Researcher: The target is a barstar (barnase inhibitor) domain-containing protein from Xanthomonadales. The site spans a helix and neighboring loops and strands, and the binder is a helical minibinder.

Target sequence: MMLISAESLRFDLRGLRMTNTGSALREWTSAAGDTLGVQFVDGPPDLTADLSDLPGLRRFYRERAAADGYGLIECDTLRVAGCAAVRVVLKLPQQPSGLSYLASLVLPFRDFGFLVRVHCVERGTTGMREALVLDHAMASGQVTQSEHGDLLGWARDPYGDTGRSGLLWNLSDARAHDARFPDHALSRARSLLDRVAATLRIDDNVRAAPAFVHRGGKRPWWRRW

Starting binder: MSKEAEELLDVIYKILDIMDIESEEYKELSKEFEVKILKYAEIQAKDPHAKKNILMAGRRFLESDDPLKKPDQLELVIAQVGQIERANQ

Predicted starting complex, target first:
């Protein structure tokens, strides 16, 4: 029986240079300065919801993101290389300004899991994607200003929650804009994670491992952003 | 695009390149921004409603000390310049 490690996952490494290696963590950097990491966690995943409970997963990631001052952009379940996974996309404030984006695949099993993370930083003049999308949305009437200058129709919780803490999703965060802004950090994060998901190969001993079972755990190992 | 729009947007782009909102460069550019947006609004914002809105966003940028709100107001000003320029064609 072969050991399970960060090496148990393989995918298209085109344009990536390895910068860190180990059984628990492997990392790469792109020419754009983006980072990709694969983390193996040797212990039961501590997700607070079953993978069939998508609203529960969305609430969990929204609340955790907000607690850190981050914004949830996406949380979806999918199958990757025949295994159940969760895709999470976050936006993070950079110090002193601008945003970065963290796109993750969580691959949980009963006794272990993998966390694939792509981190892309806004470079150059920040905020241009937001400005251009906002301009278009205002011109079309999708977004209006109140008499007090507040934007109506621009920012919201991505999944219908009325919570206001953390960074809110806005219309510019929609995947539909990625093709128009291919060099934007959100587009780069989604594109690289999509490539990982589409080309992922998982060792047979991992694919055969017992499936994740929600147990109401207390130690969220996904917090390793 | 009008000369006044180009001058205002150039200042905005420079501000958005600066990470530290407490830096002297950011503060100096913010003063220049105030001059440019007043000039832009006076010359190019023919519709009084558009003029009020762009000046309101500019004032909110200048008065905020929230590093998350300041870029949002600049992004709104960029969008409003686009609207005003198209209206003037």
């Amino acid at each position: 029986m072969m050991l399970i490690s960060a090496e148990s996952l393989r995918f298209d490494l085109r344009g990536l240079r390895m910068t860190n290696t180990g059984s628990a963590l492997r990392e790469w950097t792109s020419a754009a300065g983006d980072t990709l990491g694969v983390q193996f966690v040797d212990g039961p995943p501590d997700l607070t919801a079953d993978l069939s409970d998508l609203p529960g997963l969305r609430r969990f990631y929204r609340e955790r993101a907000a607690a850190d001052g981050y914004g949830l952009i996406e949380c979806d379940t999918l199958r990757v290389a025949g295994c159940a996974a969760v895709r999470v996309v976050l936006k993070l404030p950079q110090q002193p300004s601008g945003l970065s984006y963290l796109a993750s695949l969580v691959l949980p099993f009963r006794d272990f899991g993998f966390l694939v993370r792509v981190h892309c930083v806004e470079r150059g003049t920040t905020g241009m994607r937001e400005a251009l999308v906002l301009d278009h949305a205002m011109a079309s009437g999708q977004v209006t200003q109140s008499e007090h200058g507040d934007l109506l129709g621009w920012a919201r919780d991505p999944y219908g929650d009325t919570g206001r803490s953390g960074l809110l999703w806005n219309l510019s965060d929609a995947r539909a804009h990625d093709a128009r802004f291919p060099d934007h950090a959100l587009s780069r994060a989604r594109s690289l994670l999509d490539r990982v998901a589409a080309t992922l190969r998982i060792d047979d001993n991992v694919r055969a491992a017992p499936a994740f079972v929600h147990r109401g755990g207390k130690r969220p190992w996904w917090r390793r952003w | 695009m009008s000369k006044e729009a180009e001058e205002l947007l150039d200042v905005i782009y420079k501000i958005l390149d600066i990470m530290d909102i407490e830096s002297e460069e950011y503060k100096e550019l913010s003063k220049e921004f105030e001059v440019k947006i007043l000039k832009y609004a006076e010359i190019q914002a023919k519709d009084p409603h558009a003029k009020k809105n762009i000046l309101m966003a500019g004032r909110r940028f200048l008065e905020s000390d929230d590093p998350l709100k300041k870029p949002d107001q600049l992004e709104l000003v960029i969008a409003q310049v686009g609207q005003i320029e198209r209206a003037n064609q």

Modeller: All structures and binding outcomes here are computed predictions, and none is an experimental measurement. The binder has 89 residues, so any higher residue number belongs to the target.

Researcher: Binder L76, in helix 4, rests against target L134 and M138. What does L76N do?

Modeller: It is predicted to weaken binding, and no reliable complex emerges. A polar amide probably suits this hydrophobic patch poorly.

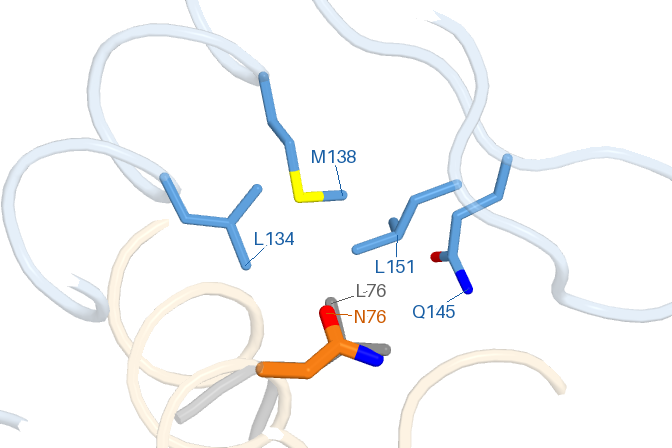
L76N overlaid on the parent pose near L134, M138, Q145 and L151, with the old side chain gray, the new orange and target residues blue. Dashes in these pictures mark polar contacts in a single prediction; the text counts only contacts that most of the models share.

Researcher: Q83, further along helix 4, also touches M138. What about Q83L?

Modeller: The calculation disfavors it, leaving the binder's placement uncertain. This position may need glutamine's polar end.

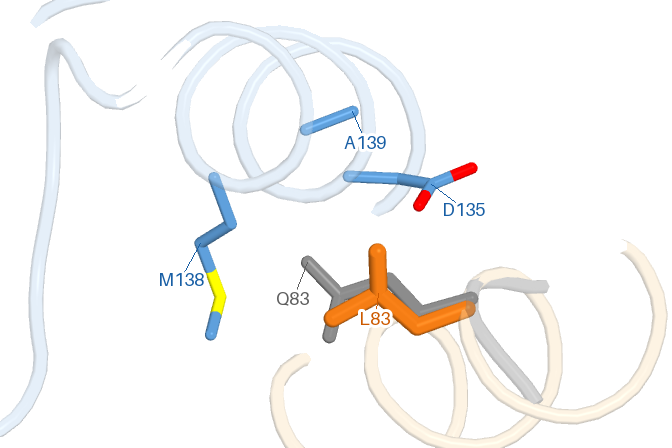
Q83L overlaid on the parent pose, with target D135, M138 and A139.

Researcher: And Q83M, at that same contact with M138?

Modeller: That is computed to be unfavorable too, with no dependable pose. Flexible methionine and branched leucine both fall short, which points to lost polarity more than shape.

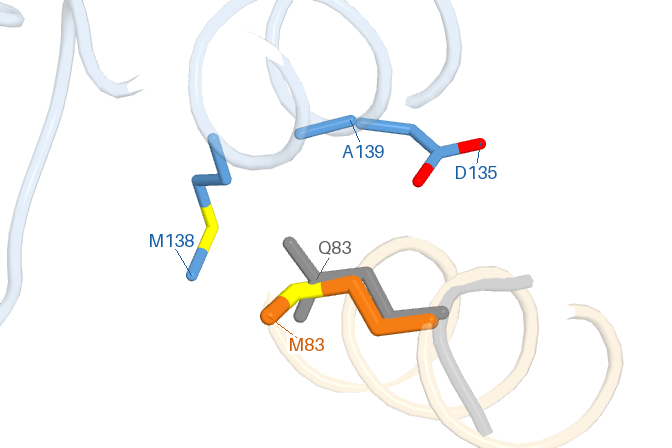
Q83M overlaid on the parent pose, beside target D135, M138 and A139.

Researcher: Y13, in helix 1, lies against T125 and M128. How does Y13I fare?

Modeller: It is predicted to strengthen binding greatly, and becomes the parent sequence for subsequent variants. I13 only grazes T125, so the benefit may come from removing a bulky ring that hinders seating against the target loop.

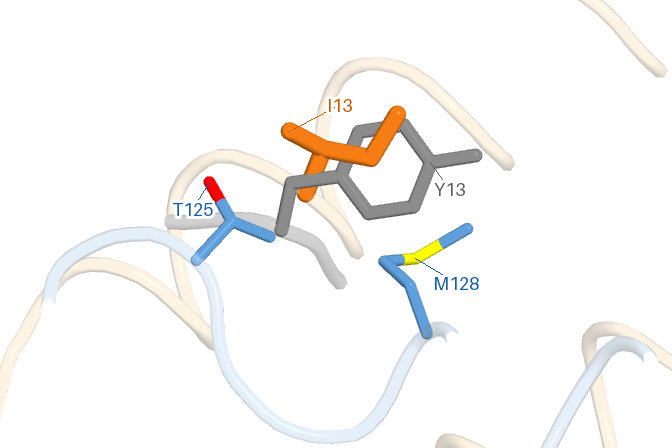
Y13I with target T125 and M128.

Researcher: D17, on the same helix, touches T125 and hydrogen-bonds to its backbone and side chain. What happens with D17H?

Modeller: It is predicted to be very damaging, and the binder has no convincing placement. Histidine probably cannot reproduce the compact carboxylate's hydrogen bonds.

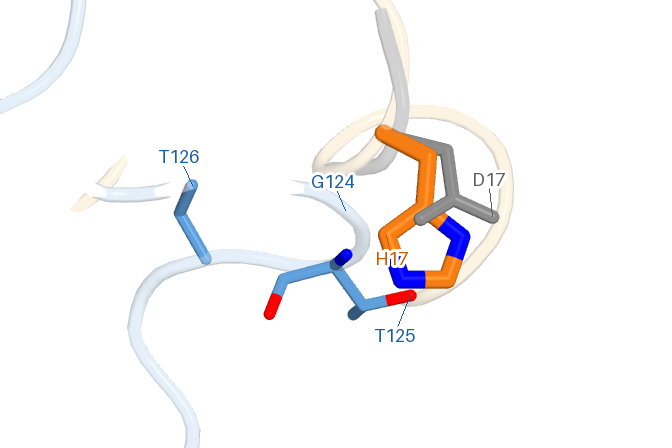
D17H overlaid on the parent pose, with target G124, T125 and T126.

Researcher: Its neighbor L16 hydrogen-bonds to T126 through its own backbone. What about L16F?

Modeller: The calculation strongly disfavors it and gives no trustworthy complex. The larger ring may push that backbone out of position.

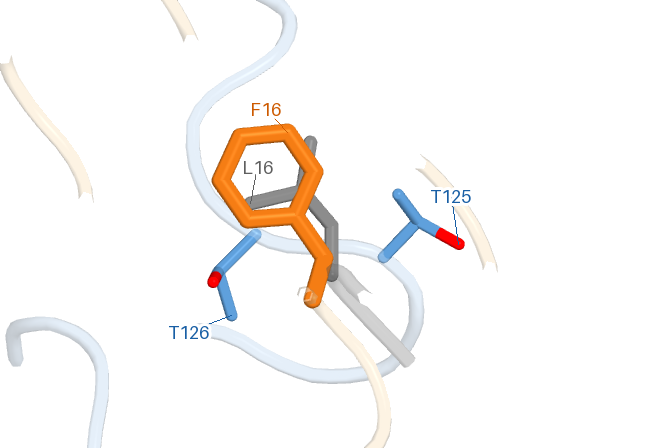
L16F beside target T125 and T126.

Researcher: I78, in helix 4, contacts A131. How does I78L compare?

Modeller: It is computed to be highly unfavorable, with the docking unresolved. The two side chains are the same size, so the fit against A131 probably depends on where they branch.

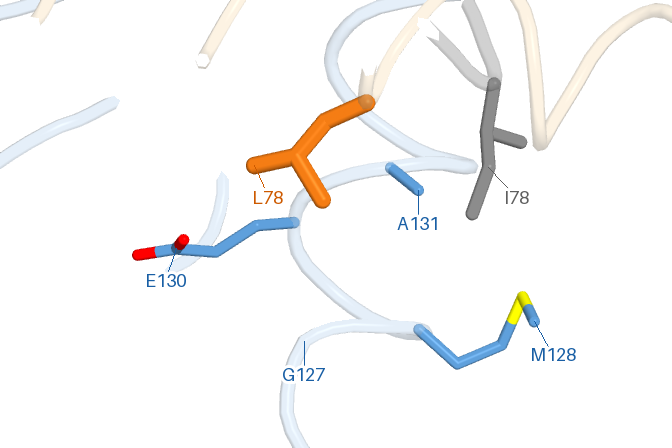
I78L with target G127, M128, E130 and A131.

Researcher: Back at L16, with its backbone bonds to T126, what does L16S do?

Modeller: Binding is predicted to weaken sharply, and no clear pose remains. Taken with phenylalanine, serine suggests that a medium-sized aliphatic side chain holds this backbone in place.

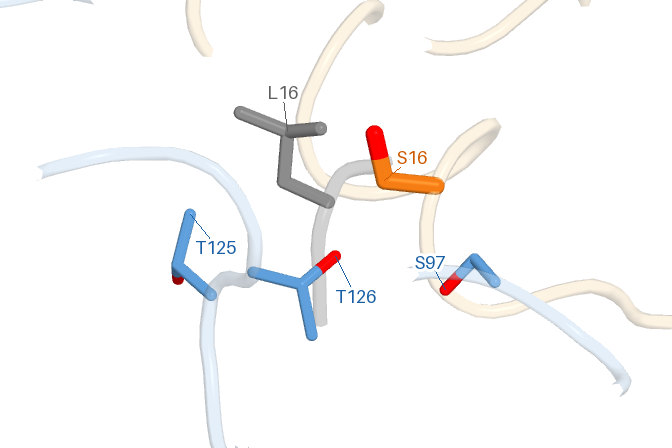
L16S with target S97, T125 and T126.

Researcher: L68, early in helix 4, sits against P93. And L68M?

Modeller: That substitution is predicted to be severely damaging, leaving the interface undefined. Methionine is also hydrophobic, but may lack the branched shape this spot needs.

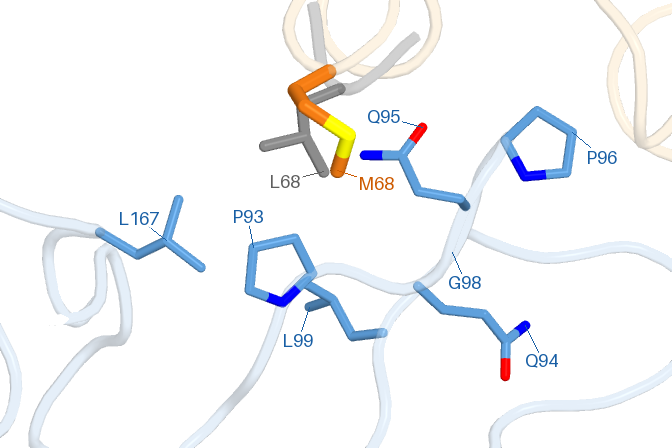
L68M near target P93, G98, L99 and L167.

Researcher: A79, in helix 4, lies against L134 and D135. What comes of A79D?

Modeller: It is heavily disfavored by the calculation, with no reliable arrangement of the chains. Aspartate likely crowds a close contact while bringing negative charge up to D135.

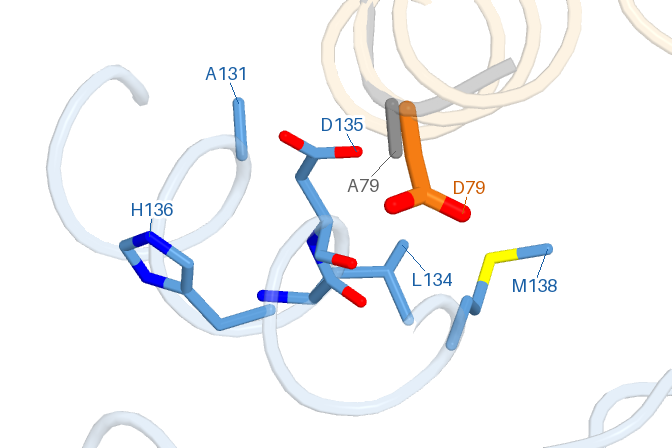
A79D overlaid on the parent pose, near target A131, L134, D135 and M138.

Researcher: E75, a turn earlier, touches G127, A131 and the similarly charged E130. What about E75S?

Modeller: It is computed to be very unfavorable, and the binder cannot be placed with confidence. Serine removes the charge conflict, but probably gives up too much packing.

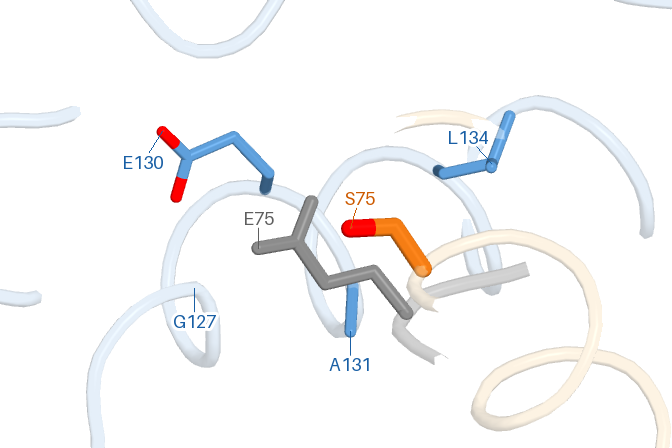
E75S with target G127, E130, A131 and L134.

Researcher: M19, in a binder loop, touches P96 and S97, and its backbone hydrogen-bonds to S97. How does M19L fare?

Modeller: It is predicted to be tolerated, with no real change, so the parent sequence keeps methionine. L19 retains the P96 contact and the backbone bond, which may be what matters here.

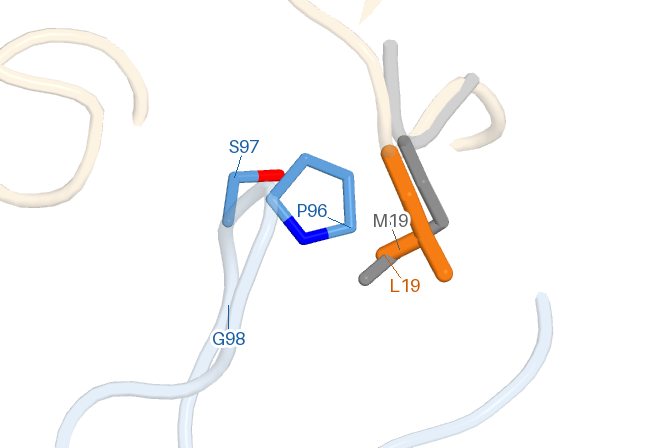
M19L beside target P96, S97 and G98.

Researcher: P71, in helix 4, has no consistent contact with the target. What does P71E do?

Modeller: It is predicted to be advantageous, and joins Y13I in the parent sequence. E71 touches and hydrogen-bonds to T126, while I13 gains contact with M128, and L68 with G98 and L99. These gains seem to outweigh the like charge of nearby E122, and losing proline may also let the helix settle differently.

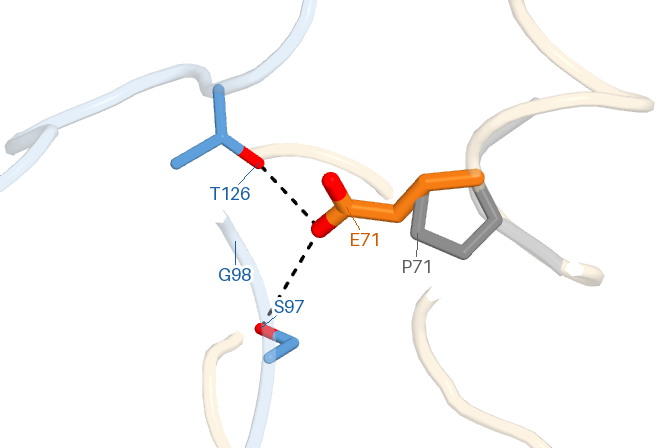
P71E with target S97, G98 and T126.

Researcher: M56, in helix 3, leans on H148. What about M56H?

Modeller: The computed effect is about neutral, and it is not carried forward. H56 only brushes H148, and binder K52 and R60 lose their hydrogen bonds to the backbones of E147 and H148. D17 gains packing against T125, which may compensate.

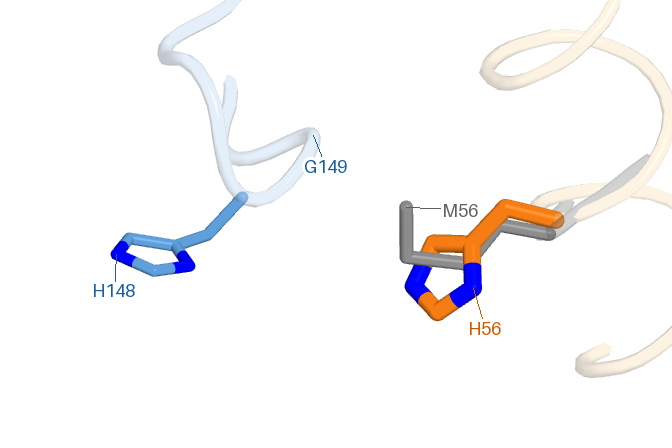
M56H beside target H148 and G149.

Researcher: In the parent sequence, K52 of helix 3 bonds to the E147 backbone. And K52H?

Modeller: It is predicted to weaken binding substantially. H52 makes no lasting contact, I13 loses T125 and L76 loses L134, although D17 gains packing on T125. Histidine probably lacks lysine's reach, but M56H sheds the same bond at no overall cost, so that loss alone is an incomplete explanation.

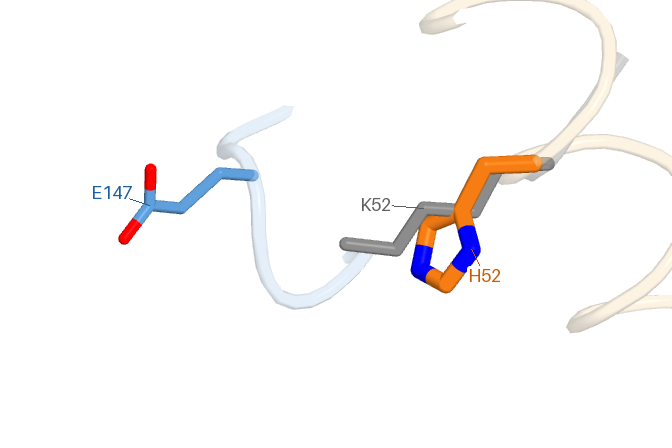
K52H with target E147.

Researcher: L68 now touches P93, G98 and L99. How does L68A compare?

Modeller: The calculation strongly disfavors it, yielding no credible pose. A methyl group is presumably too small to fill this space, and together with L68M this suggests that both size and shape count.

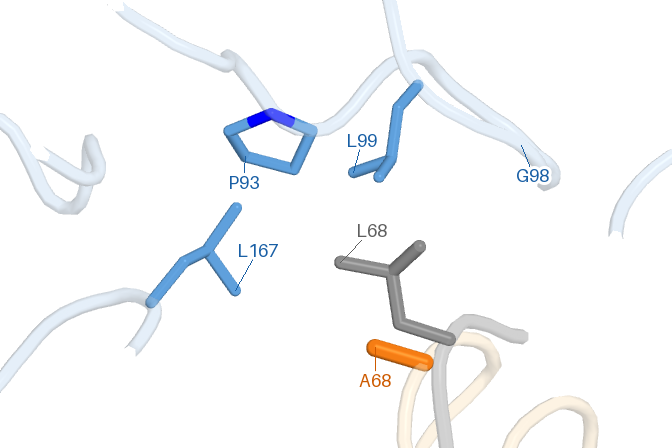
L68A with target P93, G98, L99 and L167.

Researcher: R86, near the end of helix 4, forms a salt bridge with D135. What happens with R86H?

Modeller: It is predicted to be highly damaging. H86 has no stable partner, and I13 loses T125 and M128. Q83 gains hydrogen bonds to D135 and D17 gains packing on T125, but these apparently cannot replace a salt bridge that the shorter, mostly neutral histidine fails to make.

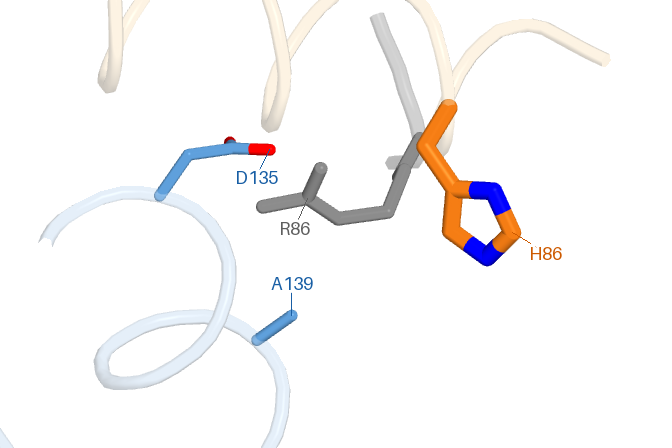
R86H beside target D135 and A139.

Researcher: E75 still lies against G127, E130 and A131, close to the charge of E130. What does E75V do?

Modeller: It is computed to be highly favorable, and is kept. V75 touches the same residues without the like charge. Unlike serine, valine probably relieves the repulsion while preserving the packing. Elsewhere, D17 gains packing on T125 as L16 loses it, I13 loses T125 and M128, and E71 comes near E130.

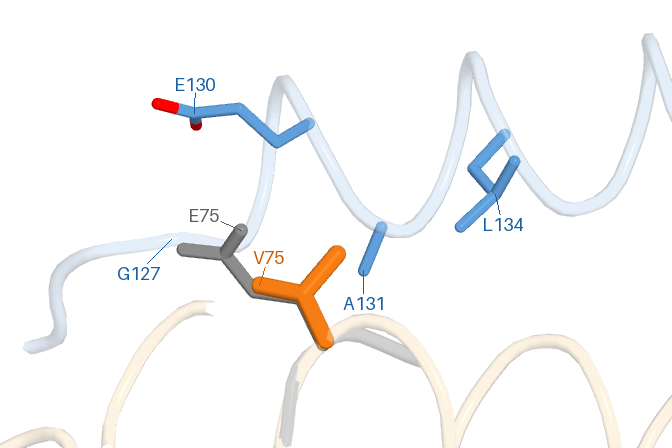
E75V with target G127, E130, A131 and L134.

Researcher: Which variant ranks highest overall?

Modeller: Y13I+P71E+E75V, which is predicted to bind far better than the starting binder and has a confidently modelled interface.

Its sequence: MSKEAEELLDVIIKILDIMDIESEEYKELSKEFEVKILKYAEIQAKDPHAKKNILMAGRRFLESDDPLKKEDQLVLVIAQVGQIERANQ

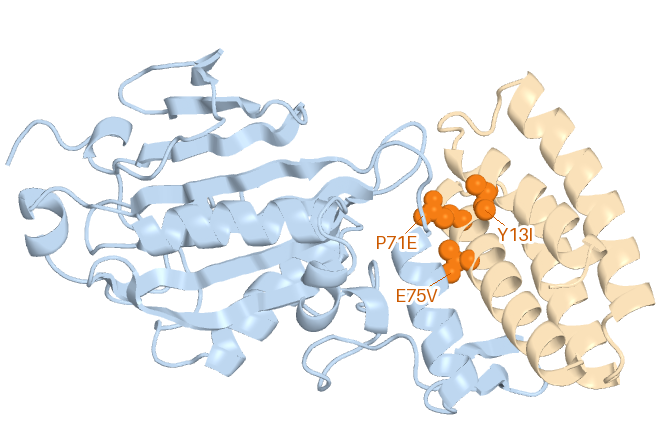
The whole complex, with the target pale blue, the binder pale orange and the side chains of Y13I+P71E+E75V as orange spheres.

Researcher: What does this target want from a binder?

Modeller: Against the target helix, the predictions favor closely fitted nonpolar side chains, V75, I78 and A79, with a long, positive R86 reaching D135. They also favor leucine at 76, which ends up against L151, and at 68, against P93, G98 and L99.

At the T125 and T126 loop, they favor hydrogen bonds from D17, E71 and the L16 backbone, with isoleucine rather than tyrosine at 13. Lysine is preferred at 52 and glutamine at 83, although the evidence for Q83 comes only from the starting binder. Positions 19 and 56 allow some latitude.

The calculations argue against an acid at 75 or 79, where it faces E130 or D135, and against histidine at 17, 52 or 86. They also disfavor shrinking or reshaping the aliphatic side chains at 16, 68 and 78. Where a repelling charge is removed, they favor a replacement that still supplies the packing.